# A nanobody against a RelE/StbE toxin

The surface this nanobody covers on the RelE/StbE replicon stabilization toxin from Archaeoglobaceae includes a strand near the N terminus and the helices beside it. It offers exposed backbone, hydrophobic side chains, lysines and arginines.

Target sequence: MKIYLDRDAAKQVKKLKEDERSRILRRIKALEVDPFLGKKLKGRENTYSLRVGKFRAIYEIHADRDEIWVLKIDLRSRVYDRI

Starting nanobody: DVQLVESGGGLVQAGGSLRLSCAASGFTFSDAVMYWGRQAPGKGREWVSGIDWDGGETAYASSVKGRFTISRDNAKNTLYLQMNNLKPEDTALYYCVKAIGYWLYLFSDFEDYGYWGQGTQVTVSS

Predicted starting complex, target first:
């Protein structure tokens, strides 16, 4: 499957330190071989969460186009300060 | 209908320089990540360089880093590749590419990636 980063994900990857960026991109590349490496998100069609250290990558599988879209990179916060 | 028209190729001696241009239409150029790709005779398509939508970040294949410079003029909908210190191994058909996604580098093979122009030939003689 071909892997694409959406604009939000690309912006967030650009802001990461080099070692964090390399680690995330390597884990995202693994989806090329195993698209179901992440955990499926309930309530959303074909949407998955891939854990990468203190981050998670949210991605969609579009099997009809043979494509994976990484939508965003989130901090895996233990603090519930998100709205 | 994405349209990409490359120009500026030609025959040049080793050590020489060329500047490639790509005129883009049929999409919002300033929203797109753009690549230069190339295909040497008998070889697959190779990613050469990428530039983000506003030109704020660029990326290069290791084989061209320090010799090639990608740039864009969003007011003219034009992508450029300045090629200096050209070598015979740079001989290829050079393509302007509109990325589908928003990352400067590729995760997979370049051959099926994005929307491609017709190419402009660069030939470097020894």
């Amino acid at each position: 499957m071909k892997i694409y980063l959406d604009r939000d994900a690309a912006k967030q990857v650009k802001k990461l330190k080099e070692d964090e960026r390399s680690r995330i991109l390597r884990r995202i590349k693994a989806l090329e071989v195993d698209p179901f490496l992440g955990k499926k998100l309930k309530g959303r069609e074909n949407t998955y969460s891939l854990r990468v250290g203190k981050f998670r990558a949210i991605y969609e599988i579009h099997a009809d186009r043979d494509e994976i879209w990484v939508l965003k990179i989130d901090l895996r916060s233990r603090v519930y300060d998100r709205i | 209908d994405v349209q990409l028209v490359e120009s500026g190729g030609g025959l040049v001696q080793a050590g020489g320089s060329l500047r490639l241009s790509c005129a883009a239409s049929g999409f919002t150029f300033s929203d797109a990540v753009m690549y230069w790709g190339r295909q040497a005779p008998g070889k697959g398509r190779e990613w050469v360089s990428g530039i983000d939508w506003d030109g704020g970040e660029t990326a290069y294949a290791s084989s061209v880093k320090g010799r090639f410079t990608i740039s864009r003029d969003n007011a003219k909908n034009t992508l450029y590749l300045q090629m200096n210190n050209l070598k015979p191994e740079d001989t290829a058909l050079y393509y302007c590419v509109k990325a589908i996604g928003y990352w400067l580098y590729l995760f997979s093979d370049f051959e099926d990636y994005g929307y491609w122009g017709q190419g402009t030939q660069v030939t470097v003689s020894s």

Numbering is sequential along each chain and follows no antibody scheme. All structures and binding outcomes here are computational estimates, with no measurements behind them. Each mutant is compared with the parent sequence, meaning the best design so far.

## The CDR3 aromatics and CDR1

Problem: The binder's Phe107 rests against the target's Ile3, Leu5, Leu25, Ile28 and Lys29, and its backbone hydrogen-bonds to Lys29. What does F107Y do?

Solution: Predicted affinity falls sharply, and no reliable pose emerges. The added hydroxyl is probably costly to bury in this largely hydrophobic patch.

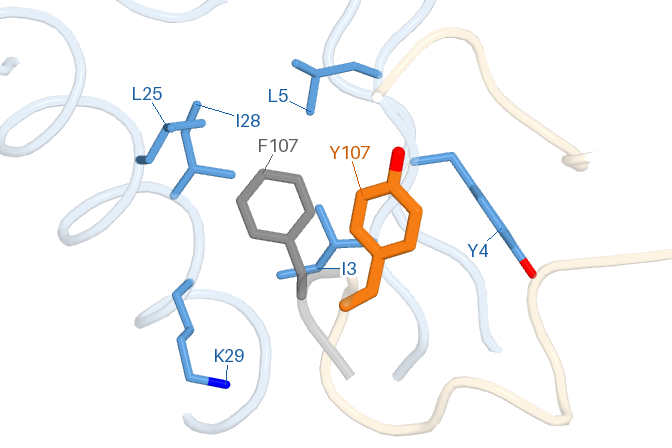
F107Y is laid onto the parent pose near target Ile3, Leu5 and Leu25, with the old side chain gray, the new one orange and target residues blue. Dashes in these pictures mark polar contacts in a single prediction; a bond that most other predictions lack is treated as absent in the text.

Problem: Binder Tyr102 shares a backbone hydrogen bond with target Leu5 and lies along Leu5, Asp6 and Arg7. How does Y102D fare?

Solution: This mutant is expected to be a much weaker binder and cannot be placed with confidence. Although Arg7 offers an opposite charge, aspartate likely cannot replace the ring's packing.

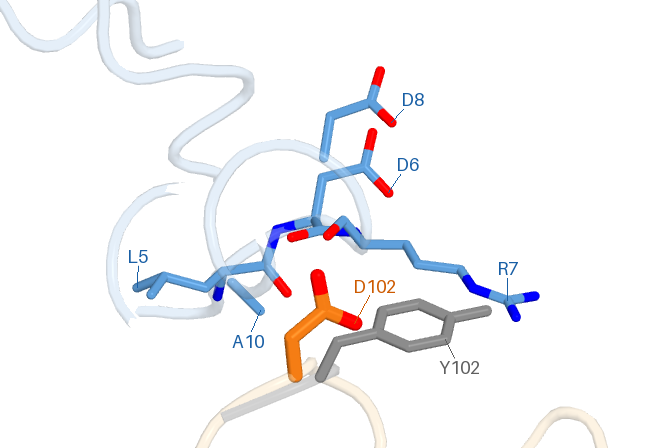
Y102D is overlaid on the parent pose beside target Leu5, Asp6 and Arg7.

Problem: In CDR1, Asp31 forms a salt bridge with target Arg7. What follows from D31P?

Solution: Predicted binding is greatly reduced, leaving the pose uncertain. Proline removes the charge and restricts the backbone, and either could be responsible.

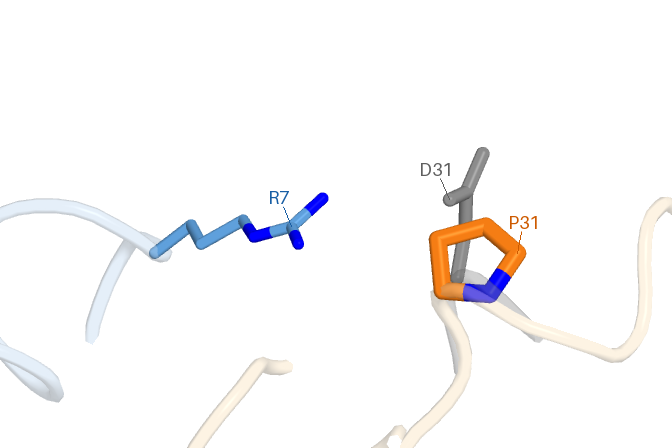
D31P is superimposed on the parent pose next to target Arg7.

Problem: Binder Trp103 touches target Leu5, Ala10, Val13, Lys14, Arg21 and Leu25. What happens with W103M?

Solution: Predicted affinity falls. Methionine keeps only Leu5, suggesting that this site needs tryptophan's breadth. Elsewhere, binder Asp54 gains a salt bridge to target Lys14 and binder Tyr113 reaches Lys2, while binder Trp53 leaves Arg7.

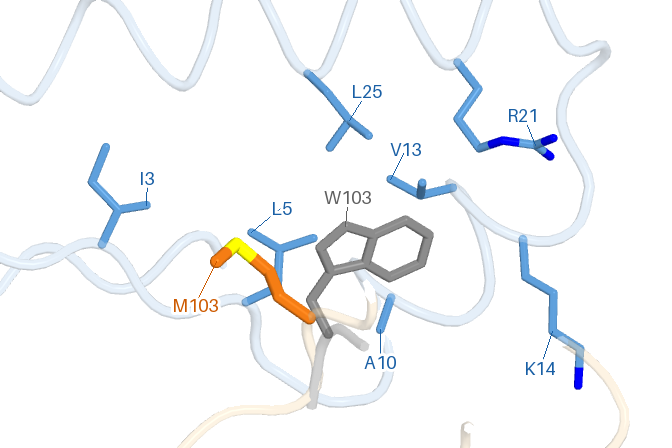
W103M is shown among target Leu5, Ala10, Val13, Lys14, Arg21 and Leu25.

Problem: Binder Gly101 grazes target Tyr4, Leu5 and Trp69, beside the pairing of binder Tyr102 with Leu5. What do G101Y and Y102I do together?

Solution: The pair is predicted to be strongly deleterious, with no dependable pose. Crowding at position 101 and loss of the ring at 102 are both plausible, and this mutant cannot separate them.

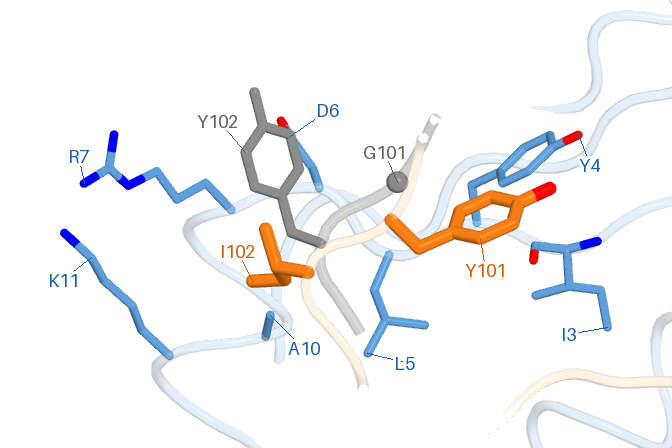
G101Y and Y102I are laid onto the parent pose near target Tyr4, Leu5, Asp6 and Arg7.

## The base of CDR3 and the target strand

Problem: Binder Ala99 has no lasting contact with the target. What is the effect of A99G?

Solution: Predicted binding is improved, and A99G joins the parent sequence. Glycine makes no steady contact either, and binder Trp53 and Glu57 lose their packing on target Arg7 and Lys14, respectively. The contacts do not explain the gain, though a freer backbone might help CDR3 settle.

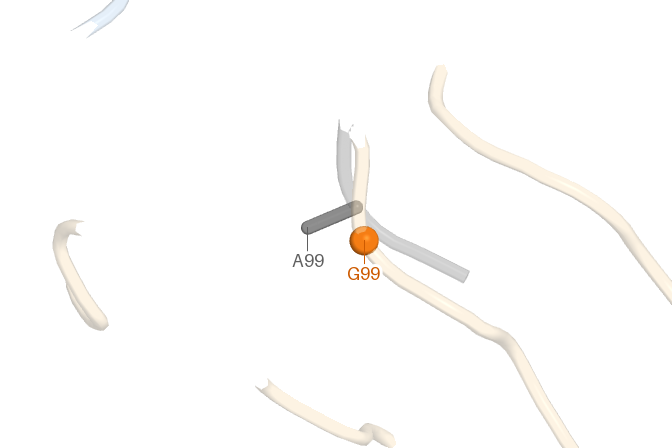
A99G is shown with no target residue close enough to draw.

Problem: Binder Tyr102 pairs with the target's Leu5 backbone and touches Asp6 and Arg7, while binder Tyr113 leans on target Tyr4. How does Y102V with Y113T compare?

Solution: Predicted affinity drops steeply, and the complex has no trustworthy arrangement. Shrinking both rings to short, branched side chains probably costs packing, but neither mutation can be singled out.

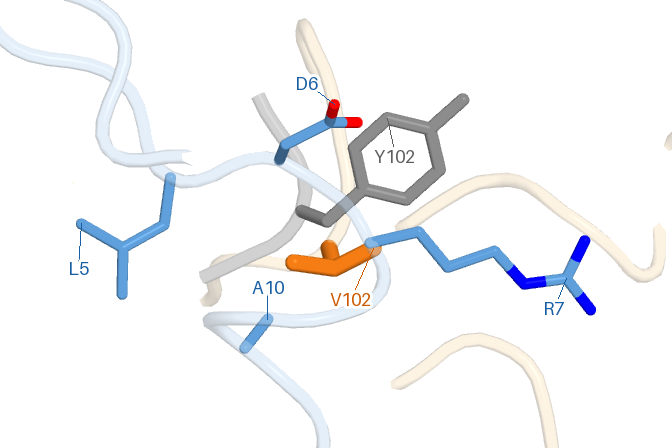
Y102V is overlaid on the parent pose by target Leu5, Asp6 and Arg7.

Problem: Y113F removes only the hydroxyl from the binder ring that meets target Tyr4. What should we expect?

Solution: Predicted binding is severely reduced, with no reliable pose. A polar group may matter here, although the parent's packing contact does not explain so large a loss.

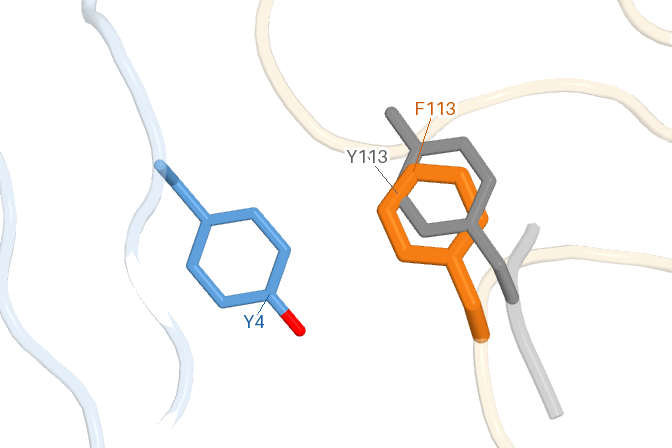
Y113F appears beside target Tyr4.

## CDR2 and the middle of CDR3

Problem: Gly55 in CDR2 makes no consistent target contact. What does G55D change?

Solution: Predicted affinity rises, and G55D is carried forward. Asp55 packs against target Lys14 and forms a salt bridge with it. Binder Glu57 also pairs with Lys14, binder Asp54 touches Lys11, and binder Trp53 trades Ala10 for Arg7. Extra negative charge likely suits this basic helix.

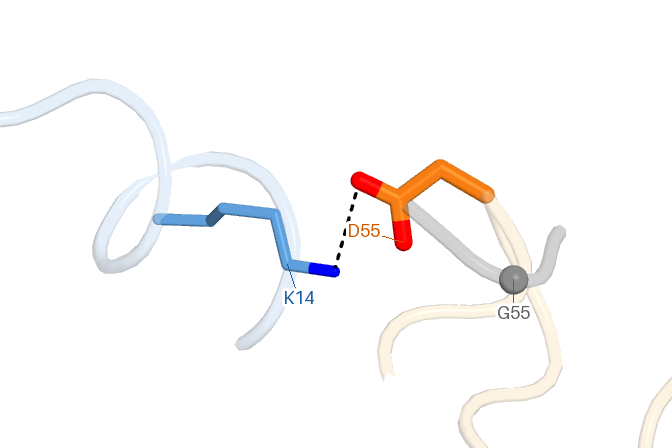
G55D is shown with target Lys14.

Problem: Binder Phe107 still covers target Ile3, Leu5, Leu25, Ile28 and Lys29. How does F107L perform?

Solution: The mutation is predicted to be roughly neutral and is not adopted here. Leucine retains only Ile3. Binder Tyr102 gains packing on Leu5, while binder Asp54 and Asp55 lose theirs on Lys11 and Lys14. Set beside F107Y, this suggests that being nonpolar matters more here than being aromatic.

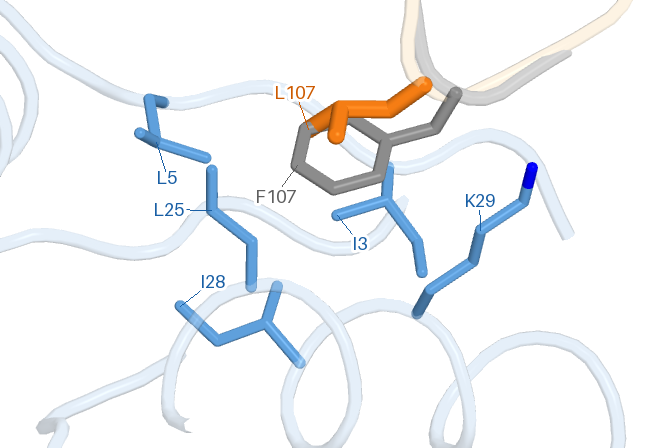
F107L is shown with target Ile3, Leu5, Leu25, Ile28 and Lys29.

Problem: Binder Ser108 only brushes target Glu32. What comes of S108N?

Solution: Predicted binding is essentially unchanged, so serine stays. Asparagine touches target Lys2 and hydrogen-bonds to the Ile3 backbone, perhaps only repaying the cost of taking its amide out of water.

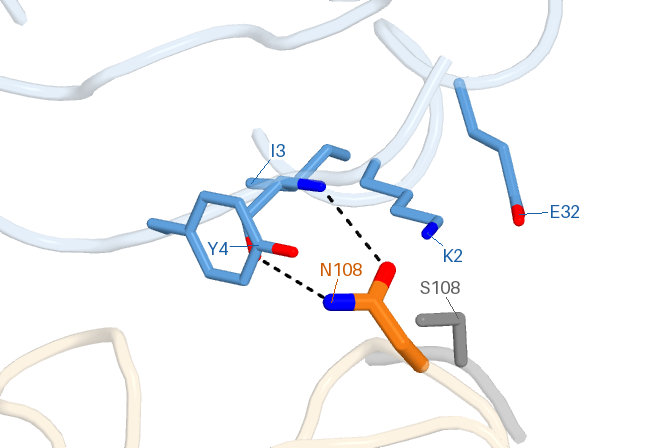
S108N appears near target Lys2, Ile3 and Glu32.

Problem: Binder Tyr102 now contacts target Asp6, Arg7 and Trp69 while keeping its backbone bond to Leu5. Where does Y102E lead?

Solution: A far weaker binder is expected, and its placement is unresolved. Glutamate fares like the shorter aspartate, which supports a need for the ring's broad surface. Repulsion from target Asp6 may contribute.

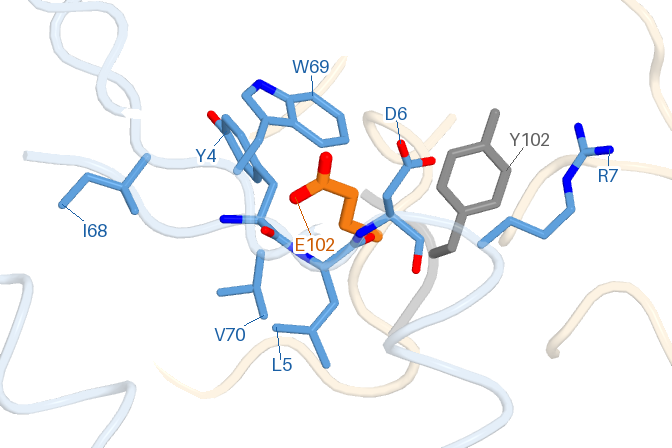
Y102E is superimposed on the parent pose near target Leu5, Asp6, Arg7 and Trp69.

Problem: Binder Trp53 lies against target Arg7 and Lys11. What is the result of W53K?

Solution: Predicted affinity falls a long way, and no convincing pose remains. Tryptophan can rest on the carbon chains of these basic residues, whereas lysine offers less surface and probably repels them.

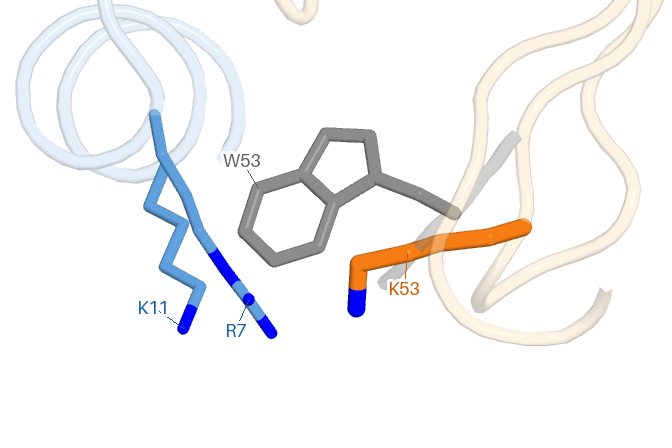
W53K is shown beside target Arg7 and Lys11.

## The second half of CDR3

Problem: Binder Tyr113 sits against target Tyr4. How does Y113R compare with the parent sequence?

Solution: Predicted binding is about the same, and tyrosine is retained. Arginine instead touches target Lys2, hydrogen-bonds to the Arg65 backbone and forms a salt bridge with Glu67, while binder Asp54 loses Lys11. The new polar contacts, unavailable to phenylalanine, may compensate for the missing tyrosine.

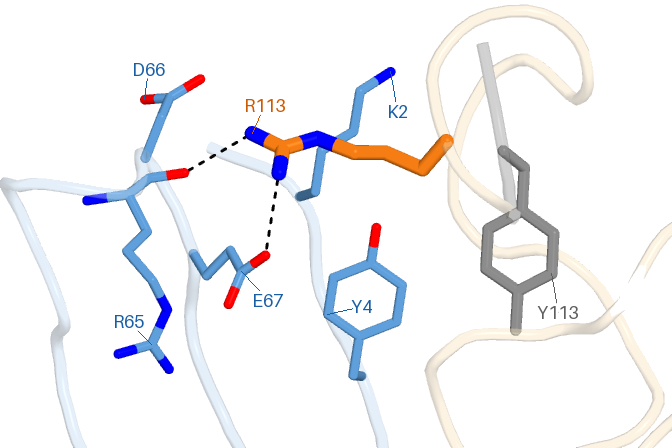
Y113R is shown among target Lys2, Tyr4, Arg65 and Glu67.

Problem: Binder Leu106 has no stable target contact, and its neighbor Phe107 occupies the patch around target Leu5 and Leu25. What do L106P and F107L do together?

Solution: This mutant is expected to be a stronger binder and becomes the parent sequence. Pro106 makes no steady contact, but Leu107 reaches target Ile3, Leu5, Leu25 and Lys29. Binder Asp54 gains a salt bridge to Lys14, and binder Glu57 touches Lys14 and pairs with Arg21, though some packing elsewhere is lost. Since F107L alone is neutral, proline appears to contribute, perhaps by shaping the loop to seat leucine. Its effect without F107L is untested.

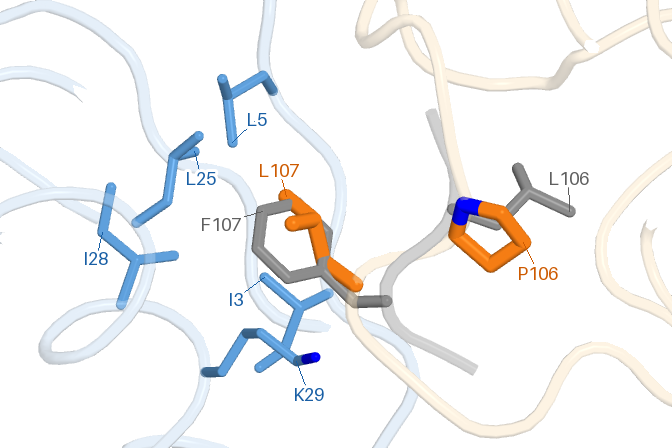
L106P and F107L appear with target Ile3, Leu5, Leu25, Ile28 and Lys29.

Problem: Binder Ser108 now hydrogen-bonds to the target's Ile3 backbone and touches Glu32, while the backbone of binder Asp109 bonds to Lys2 and Glu32. What about S108E with D109S?

Solution: Predicted binding is reduced. Glu108 keeps the Ile3 bond and meets Lys2, but Ser109 only skims Lys2. Binder Leu107 gains a backbone bond to Lys29 yet loses packing on Ile3, Leu5 and Lys29. Together, the mutations may pull the loop off its hydrophobic seat.

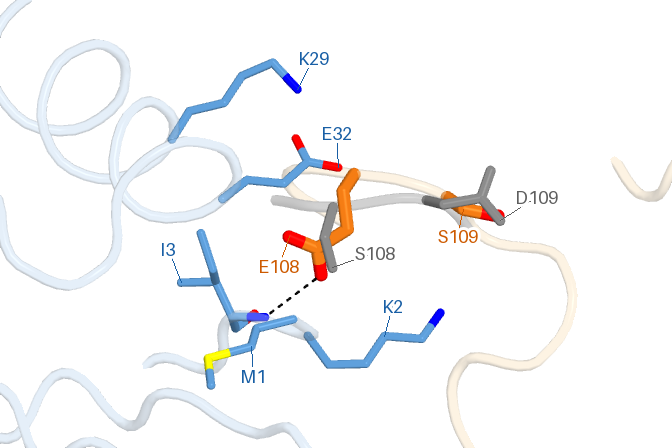
S108E and D109S are shown near target Lys2, Ile3, Lys29 and Glu32.

Problem: Binder Tyr105 makes glancing contact with target Leu25. What does Y105N do?

Solution: It is predicted to be highly deleterious. Asparagine finds no lasting contact, and binder Glu57 and Ser108 lose their packing on target Lys14 and Glu32, respectively. These changes hardly explain the size of the loss, so tyrosine may support the loop's own shape.

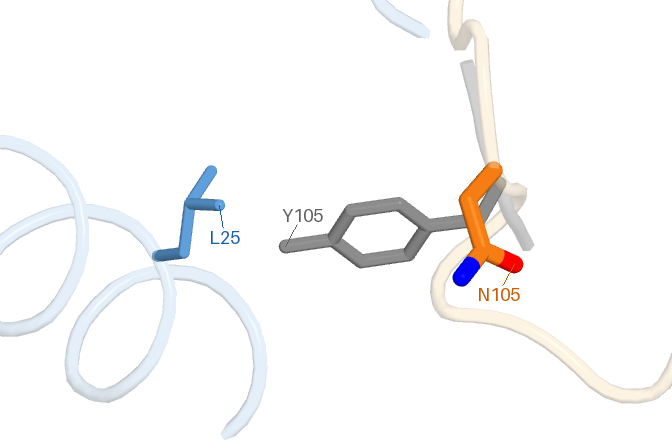
Y105N is shown near target Leu25.

## The whole interface

The best design carries G55D, A99G, L106P and F107L, and its predicted binding is greatly improved over the start.

Final nanobody: DVQLVESGGGLVQAGGSLRLSCAASGFTFSDAVMYWGRQAPGKGREWVSGIDWDDGETAYASSVKGRFTISRDNAKNTLYLQMNNLKPEDTALYYCVKGIGYWLYPLSDFEDYGYWGQGTQVTVSS

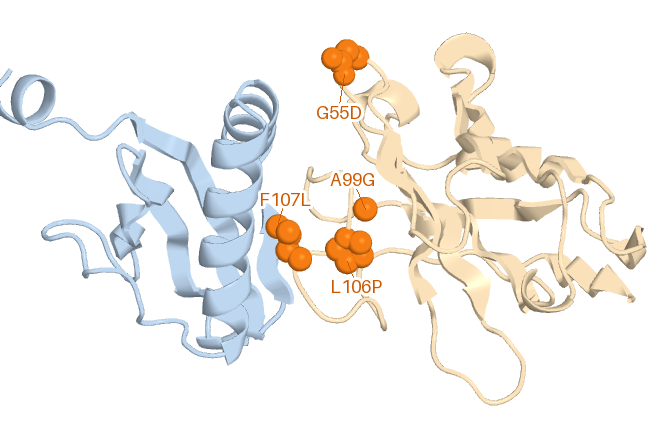
The final complex shows the target in pale blue, the binder in pale orange and the side chains that differ from the start as orange spheres.

The predictions favor a CDR3 that follows the target strand and covers the neighboring hydrophobic surface. On the strand, binder Tyr102 bonds to the Leu5 backbone, binder Ser108 and Tyr113 bond to the Ile3 backbone, and binder Ile100 covers Tyr4 and Trp69. The hydrophobic surface suits a broad tryptophan at binder position 103 and a nonpolar residue at 107, with leucine beside Pro106 the best combination tried. Binder Gly99 and Tyr105 are also favored despite little direct contact, possibly through loop shape.

Facing the basic helices, the predictions favor an acidic CDR2. Binder Asp52, Asp54 and Asp55 pair with target Lys14, binder Glu57 pairs with Arg21, and binder Trp53 lays its ring against Arg7 and Lys11.

On the binder, they tolerate asparagine at 108 and arginine at 113. They argue against proline at 31, lysine at 53, acids at 102, methionine at 103, asparagine at 105 and the S108E and D109S pair, as well as against adding a hydroxyl to the ring at 107 or removing just the hydroxyl from Tyr113.